Side-chain swaps in a minibinder against 2-C-methyl-D-erythritol 4-phosphate cytidylyltransferase

The target is 2-C-methyl-D-erythritol 4-phosphate cytidylyltransferase from Bacillaceae, an enzyme of the non-mevalonate route to isoprenoid precursors. The binder is a helical protein of 83 residues.

Target sequence: MQYKVIIPAAGSGSRMGAGYNKLFLKIINLPIIELTLKIFGEDPRCNEIILPIKESEKQFFETLNLPSFIQKKITFVKGGSERQESVYNGLASIKDTESYILVHDGARPFVTNAVIERILEKVNEHDAVICAVPMKDTIKKVVNHEVIETIDRSTLWGVQTPQAFTYKCLIEAHQKAIENGFLGTDDASLVEWNGSKVFVVNGDYNNIKVTTKEDLFFAKTIYEQYRS

Starting binder: EEEEETEEEREAKEKAVQAFRNLLDDYVEGFAEEGQDSEEDRQEFVEVMKEKFLDYIKNLGIKFTAEELREVMDEIADRIENR

Backbone model:
């Protein structure tokens, strides 16, 4: 099964008040984004990596230390001001509308082949497939510092990426969201809002999003485990 | 090499520095718009940008002299601290 992956890398979320793109921060000696790109670049099922970027950063993405066979898979597109717009710009650039589309956070450098396989096993039967992990902590609904309700966590999952879609399912959800000014939290939320069902497979607790200094500390341990 | 610099090598250095200046100006503008401008935040920004420049020229395979590097590092600090 062949797929394309969109990895949005241009939005204000990647900067979060820092002024610089946090995807270039290093785990040990490797930029986060380089690790993420290698996962998909080394996957023979992935035939294109679509990378929405800020134009001022293009030459810095182009000079990442990646094998040439991975570089050949990368297509740069103009990013948007929001993650959702960047994903849409990636979708709009795709000519092969029969392809399966994965959307993946650049800050998740530890997604495994096993997680990708679980997603791909289901995407031909479902128009939308996400990976997620069961919540570990007790969840409370809190308003104004007062506990209102304990939520039954047995039905609550922490959502990760990749999220996989048929091209038609994802592009239609994005187009409808644009028409209605709807801003979702992730691509699956656009698809849900547009009326399609989303299937869930097990993710991996190590498939963390690396966004803080604390995350970088944990990421070093995960990286070393994957190399051993 | 360190002894004699070809025209091609000099041109590559100039292009690399200019590309980095363009990036730095964009990042400095974004930093100012967010309204966070403590001394600690500026110092972290300076160090991150210095490391980013070093990675960039390493990945390009361009060798700068110590004096050339100092000049770029001083410029990075100046643009962040004076904006």
């Amino acid at each position: 099964m062949q797929y394309k992956v969109i990895i949005p890398a241009a939005g204000s979320g990647s900067r979060m008040g820092a002024g610089y793109n946090k995807l270039f921060l290093k785990i040990i000696n490797l930029p986060i984004i380089e690790l993420t790109l290698k996962i998909f670049g080394e996957d023979p099922r992935c035939n294109e990596i679509i990378l929405p970027i800020k134009e001022s950063e293009k030459q810095f993405f182009e000079t990442l230390n990646l094998p040439s066979f991975i570089q050949k898979k990368i297509t740069f597109v103009k990013g948007g001001s929001e993650r959702q717009e960047s994903v849409y710009n990636g979708l709009a650039s795709i000519k092969d509308t029969e392809s399966y589309i994965l959307v993946h956070d650049g800050a998740r450098p530890f997604v495994t082949n096993a997680v990708i396989e679980r997603i791909l096993e289901k995407v031909n039967e479902h128009d939308a497939v996400i990976c997620a992990v069961p919540m570990k902590d007790t969840i409370k609904k809190v308003v104004n510092h007062e506990v209102i309700e304990t939520i039954d966590r047995s039905t609550l999952w922490g959502v990760q990426t990749p999220q996989a879609f048929t091209y038609k399912c994802l592009i239609e959800a994005h187009q409808k969201a644009i028409e209605n000014g709807f801003l979702g939290t992730d691509d699956a939320s656009l698809v849900e809002w547009n009326g399609s069902k989303v299937f869930v497979v097990n993710g991996d607790y190590n498939n963390i999003k690396v966004t803080t200094k604390e995350d970088l500390f944990f990421a070093k341990t995960i990286y070393e485990q994957y190399r051993s | 090499e360190e002894e004699e610099e070809t025209e091609e090598e000099r041109e590559a250095k100039e292009k690399a520095v200019q590309a980095f200046r363009n990036l730095l100006d964009d990042y400095v503008e974004g930093f100012a718009e967010e309204g966070q401008d403590s001394e600690e935040d500026r110092q972290e920004f300076v160090e991150v940008m210095k490391e980013k420049f070093l990675d960039y020229i390493k990945n390009l395979g361009i060798k700068f002299t110590a004096e050339e590097l100092r000049e770029v590092m001083d410029e990075i600090a100046d643009r962040i601290e004076n904006r």

The site on the target combines a mostly loop stretch from G17 to K26 with a helix that carries S56, E57, Q59, F60 and T63. Its side chains include the nonpolar F24, L25 and F60, the aromatic Y20, and the positively charged R15, K26, K54 and K213. The binder meets this surface with its first two helices.

All structures and binding changes here are a computational model's predictions, not experimental observations. Each mutant is made from the running best and compared with it, beginning with the starting binder.

Mutant 1. For the L23→Q variant, the predicted binding affinity declines sharply. In the starting design, L23 on the binder's first helix rests against the target's E57 and F60. With glutamine there, the model cannot place the binder reliably, so there are no new contacts to read. A likely explanation is that a polar amide is a poor substitute for leucine's hydrocarbon surface beside a phenyl ring. The swap is dropped.

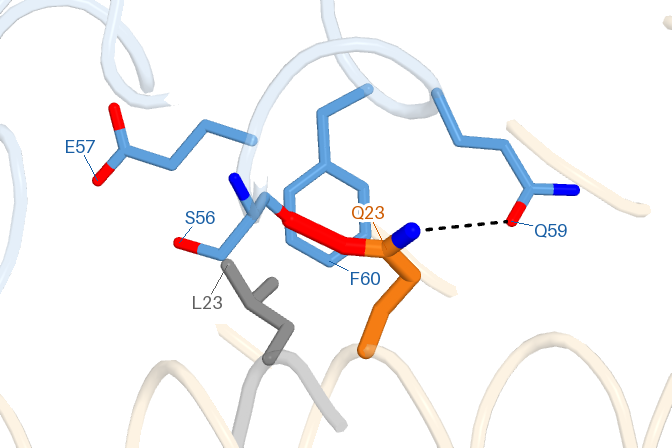
L23→Q is shown near the target's S56, E57, Q59 and F60, with the old side chain in gray, the new one in orange and the target's residues in blue. Here and below, any dashes link polar atoms that lie close in one sampled model; some don't hold up in repeat predictions, and the text doesn't count them.

Mutant 2. Against the target, the D55→A variant is predicted to perform far worse than the running best. D55, on the binder's second helix, forms a salt bridge with the target's K26, and the alanine version has no dependable bound arrangement. Alanine removes charge, hydrogen-bonding ability and reach all at once, so this mutant alone cannot tell us which matters. D55 stays.

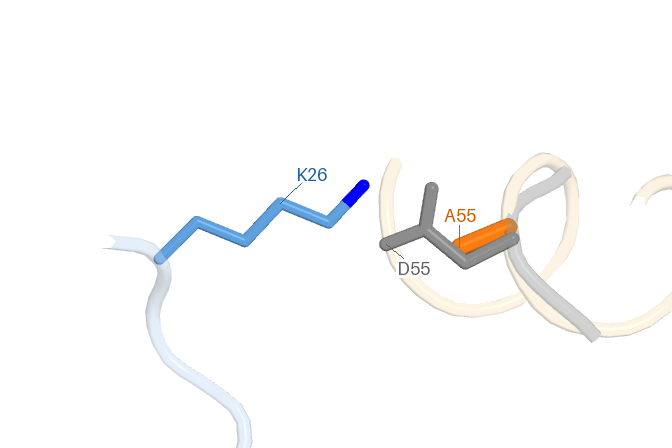
D55→A is shown beside the target's K26.

Mutant 3. Together, F20→M and Y27→T greatly weaken modeled binding to the target. Both sit on the binder's first helix. F20 lies against the target's F60, while Y27 covers the target's G19, Y20 and E57 and hydrogen-bonds to E57 and the backbone of N21. The mutant's position on the target is uncertain. Threonine seems too short to do the tyrosine's many jobs, but with two rings removed together, neither swap can take the blame alone. The pair is discarded.

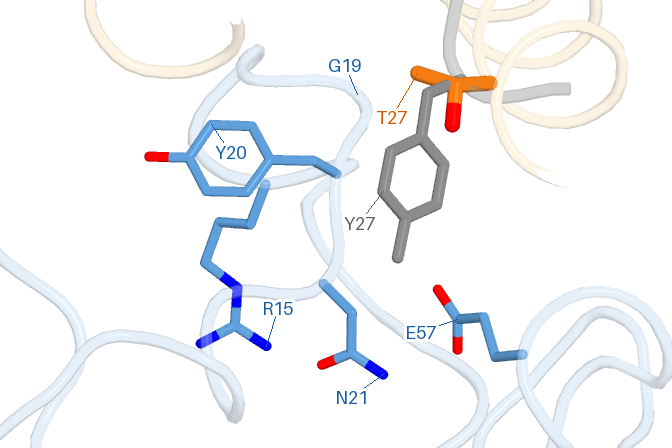
Y27→T is shown with the target's R15, G19, Y20, N21 and E57.

Mutant 4. Predicted affinity for the A19→K variant goes down steeply. A19, on the binder's first helix, only grazes the target's Q59 and F60, and the lysine version yields no trustworthy complex. A long, charged side chain may crowd this spot or sit badly beside the phenyl ring. A residue that makes little contact is not necessarily free to change, and alanine is retained.

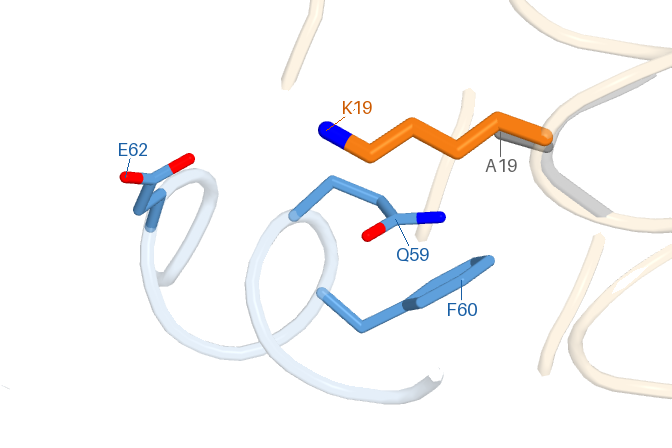
A19→K is shown near the target's Q59, F60 and E62, with the variant laid onto the earlier design's pose.

Mutant 5. What is modeled in this case is E34→N, and it appears to impair binding to the target. The binder's E34, on the first helix, just brushes the target's G17, and the asparagine variant cannot be docked with confidence. So faint a contact does not explain the loss. Removing a negative charge near a basic site could contribute, as could asparagine's weaker tendency to form helix. The starting design remains the running best.

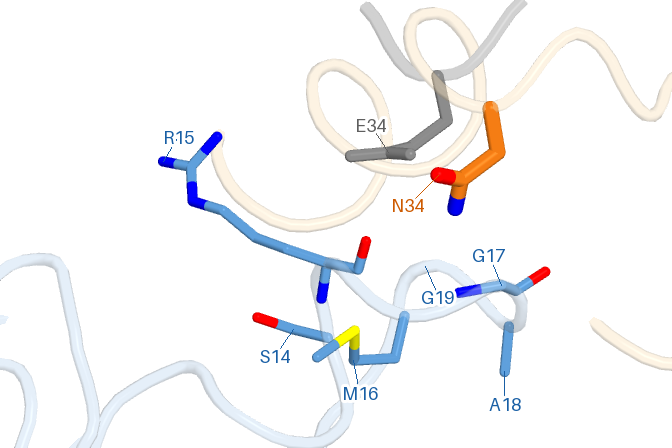
E34→N is shown alongside the target's S14, R15, M16, G17, A18 and G19.

Mutant 6. What E51→D and Y56→F do together, basically, is boost predicted binding. Both are on the binder's second helix. The shorter aspartate keeps the salt bridge that glutamate made with the target's K26. Phenylalanine keeps the tyrosine's contacts with the target's F60 and T63 and adds Q59, while the binder's F31 comes to rest on the target's A18. Shedding the hydroxyl may let the ring settle more comfortably, though the credit cannot be divided between the swaps. Both enter the running best.

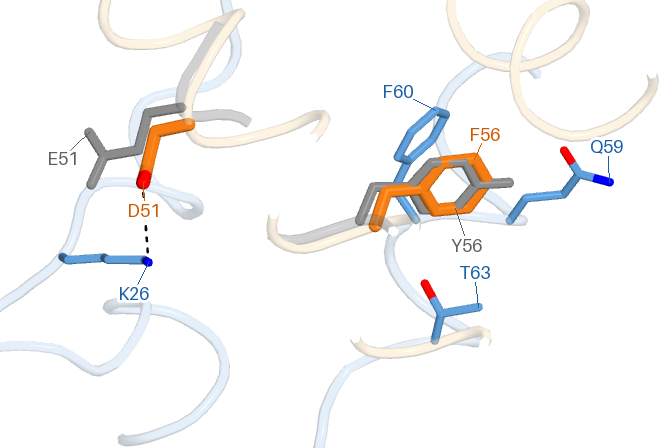
Y56→F and E51→D are shown with the target's K26, Q59, F60 and T63.

Mutant 7. For the V48→F variant, the computed binding affinity improves. Valine at this second-helix position touches the target's Y20 and L25. Phenylalanine keeps both and also reaches the target's F24, which suggests that it fills nonpolar space the smaller residue leaves empty. The binder's Y27 loses contact with the target's G19, but the balance is favorable and F48 is carried forward.

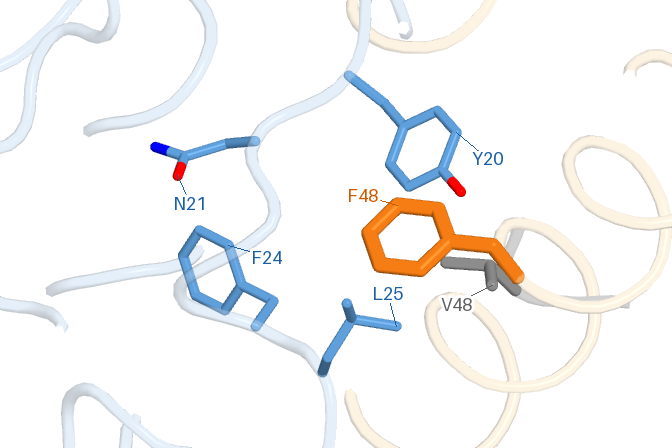
V48→F is shown among the target's Y20, N21, F24 and L25.

Mutant 8. Against the target, the K52→L variant is predicted to perform better than the running best. On the binder's second helix, both the old lysine and the new leucine lie against the target's F24 and F60. Since the partners are the same, the gain probably comes from chemistry: leucine offers these rings a nonpolar surface without bringing along a charge that prefers water. A contact between the binder's E34 and the target's S14 disappears. L52 joins the running best.

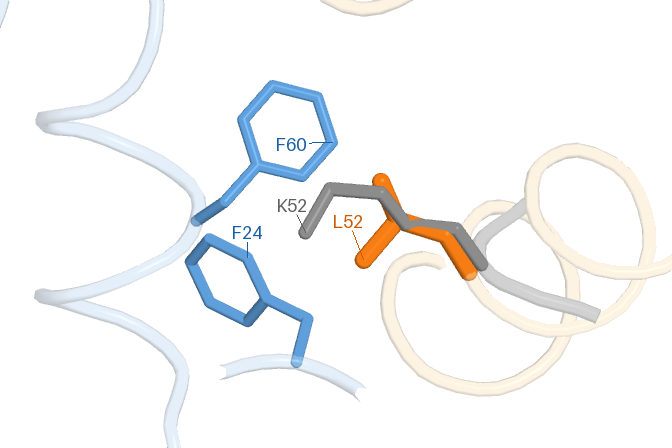
K52→L is shown beside the target's F24 and F60.

Mutant 9. The combination of F20→M, N22→V, G30→D and D41→N strengthens modeled binding to the target. On the binder's first helix, G30 hardly meets the target's G19, whereas D30 sits against it and forms a salt bridge with the target's R15. V22 touches the target's S56, where asparagine has no lasting contact. M20 leans on the target's F60 more lightly than phenylalanine does, and the binder's A19 now settles against that ring. Position 41, on the second helix, has no steady partner before or after.

The new salt bridge and the valine contact are plausible sources of the gain, but neither is tested alone. Methionine's acceptability here also points suspicion at Y27→T in mutant 3, although the background differs. All four swaps are carried forward.

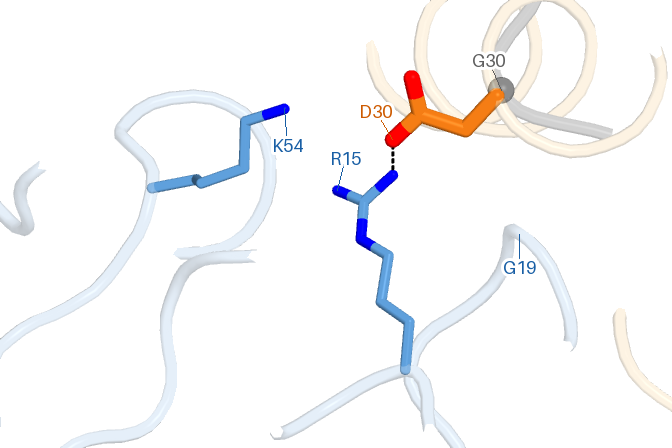
G30→D is shown with the target's R15, G19 and K54.

Mutant 10. Predicted affinity for the F45→Q variant goes down. The binder's F45, on the second helix, lies against the target's Y20. Glutamine gives that up for a hydrogen bond to the backbone of the target's G19. Contacts shift around the binder's D26, Y27 and D30, and the salt bridge from its E44 to the target's K213 is lost. The new hydrogen bond apparently does not repay the lost ring contact and the rearrangement, so F45 stays.

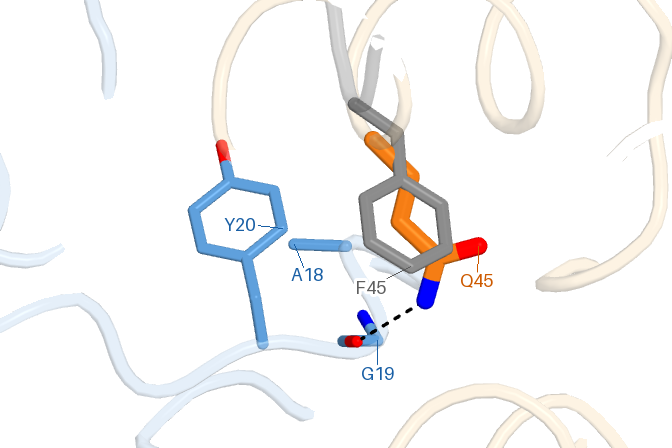
F45→Q is shown near the target's A18, G19 and Y20.

Mutant 11. What is modeled in this case is F56→S, and it appears to impair binding to the target. The binder's F56 spans Q59, F60 and T63 on the target helix, while serine reaches only F60. The binder's N59 also stops resting on T63, although its A19 picks up Q59. Taken with mutant 6, this suggests that position 56 benefits from a ring's bulk and has no need of a hydroxyl. Phenylalanine is kept.

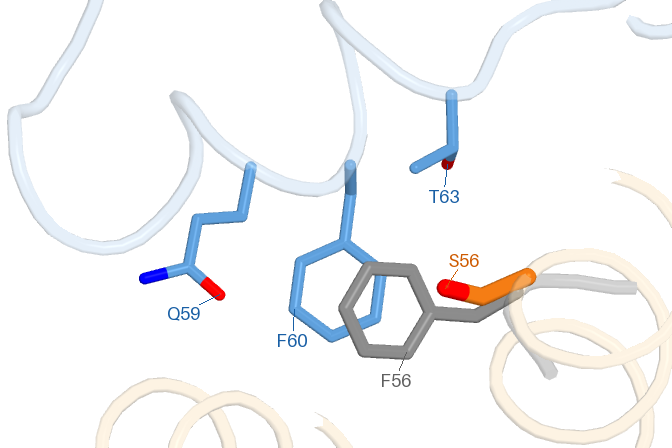
F56→S is shown facing the target's Q59, F60 and T63.

Mutant 12. What Y27→N and F31→M do as a pair is reduce computed binding. In the running best, the binder's Y27 lies against the target's R15, Y20, N21 and E57 and hydrogen-bonds to E57. Asparagine touches only G19 and Y20 and loses that bond. One turn along the first helix, methionine skims the target's A18 and G19 just as phenylalanine does, and the binder's D26 gains contact with the target's S56. The contacts point to position 27, though the pair cannot prove it. Neither swap is adopted.

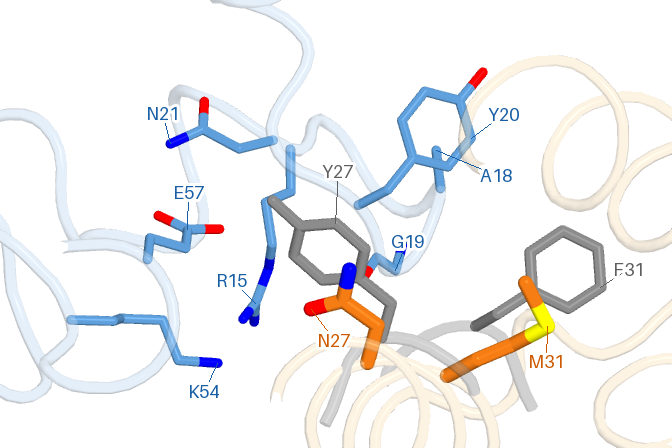
Y27→N and F31→M are shown with the target's R15, A18, G19, Y20, N21, K54 and E57.

Mutant 13. For the Y27→N variant on its own, the predicted binding affinity declines. Of the tyrosine's target partners, asparagine retains only Y20, and the binder's D26 again moves against the target's S56. This swap is therefore enough to cause a loss without F31→M. Tyrosine probably suits the position because its ring covers a broad surface while holding a hydroxyl within reach of the target's E57. Y27 remains.

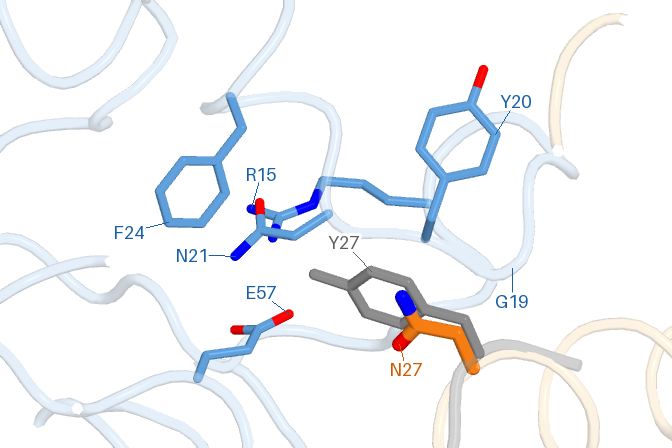
Y27→N is shown with the target's R15, G19, Y20, N21, F24 and E57.

Mutant 14. Against the target, the F48→K variant is predicted to perform worse than the running best. Lysine still touches the target's Y20 and L25 but misses F24, as valine does. New contacts made by the binder's M20, D26 and Y27 do not compensate. Both alternatives to phenylalanine thus suggest that reaching F24 matters, and lysine also brings a charge to a nonpolar patch. F48 is retained.

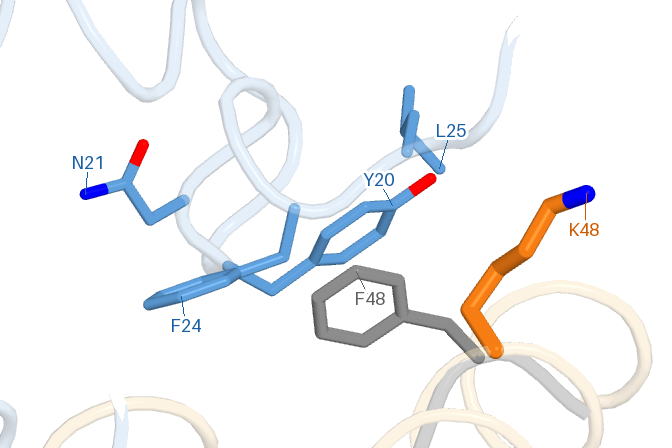
F48→K is shown among the target's Y20, N21, F24 and L25.

Mutant 15. D55→N leaves modeled binding to the target essentially unchanged. The salt bridge to the target's K26 is gone, but asparagine still rests against that lysine, and the binder's D51 remains available to pair with it. Compared with alanine in mutant 2, this suggests that a polar side chain of aspartate's size matters more than the charge, although the binder has changed in between. With no gain, the running best keeps D55.

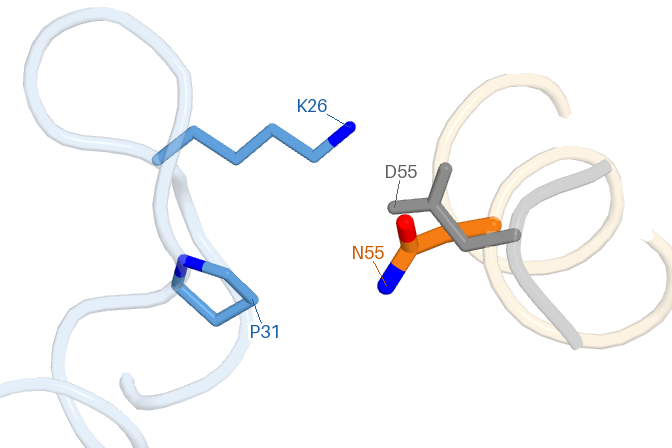
D55→N is shown near the target's K26 and P31.

Mutant 16. Predicted affinity for the L23→F variant goes down a long way. The binder's L23 fits against the target's S56, E57 and F60. Phenylalanine keeps E57 and F60 and trades S56 for F24, while contacts shift along the first helix, with the binder's D30 leaving the target's G19. These changes alone hardly explain so large a drop, but the ring may be too bulky and nudge the helix out of place. Since glutamine also fares badly, the position seems to need both leucine's shape and its nonpolar character. L23 stays.

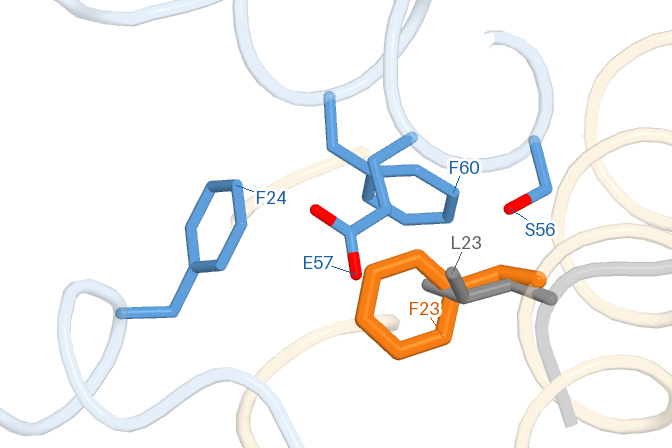
L23→F is shown with the target's F24, S56, E57 and F60.

Mutant 17. What is modeled in this case is V22→L, Y27→T, F45→L and F56→S together, and the set appears to impair binding severely. The binder's L22 and L45 keep their predecessors' contacts with the target's S56 and Y20, respectively. T27 reaches only the target's G19, and S56 of the binder only the target's F60. Among other shifts, the binder's E40 loses its salt bridge with the target's K213. Mutants 11 and 13 show that shrinking position 56 or 27 alone is costly, so those losses may add up here, while the two leucines cannot be judged separately. The set is dropped.

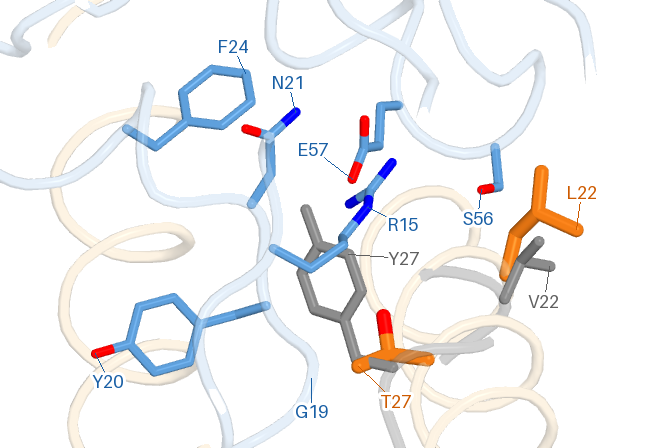
Y27→T and V22→L are shown with the target's R15, G19, Y20, N21, F24, S56 and E57.

The best design overall is mutant 9, which carries F20→M, N22→V, G30→D, D41→N, V48→F, E51→D, K52→L and Y56→F. It is predicted to bind far better than the starting design, and its interface is modeled with confidence.

Final binder: EEEEETEEEREAKEKAVQAMRVLLDDYVEDFAEEGQDSEENRQEFVEFMKDLFLDFIKNLGIKFTAEELREVMDEIADRIENR

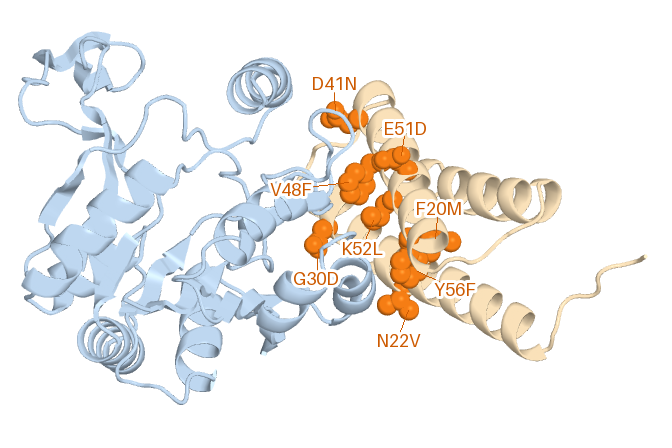
The whole final complex is shown with the target in pale blue, the binder in pale orange and the side chains that differ from the start as orange spheres.

For this target, the predictions favor a well-fitted nonpolar center over its Y20, F24, L25 and F60. On the binder's second helix, that means phenylalanine at 45, 48 and 56 and leucine at 52. On the first helix, it means a small residue at 19, leucine at 23, and tyrosine at 27, whose hydroxyl can reach the target's E57.

Around that center, the favored design sets acidic side chains opposite the target's basic ones: binder D26 and D30 toward R15, D26 also toward K54, D51 and D55 toward K26, and E40 and E44 toward K213. Most of these pairs are not tested individually, and position 55 accepts neutral asparagine. Glutamate is also preferred to asparagine at 34.

The predictions argue against lysine at binder positions 19, 48 or 52, glutamine at 23 or 45, small polar residues at 27 or 56, and alanine at 55. They favor added bulk only where there seems to be room for it, since the same phenylalanine that helps at 48 is heavily penalized at 23.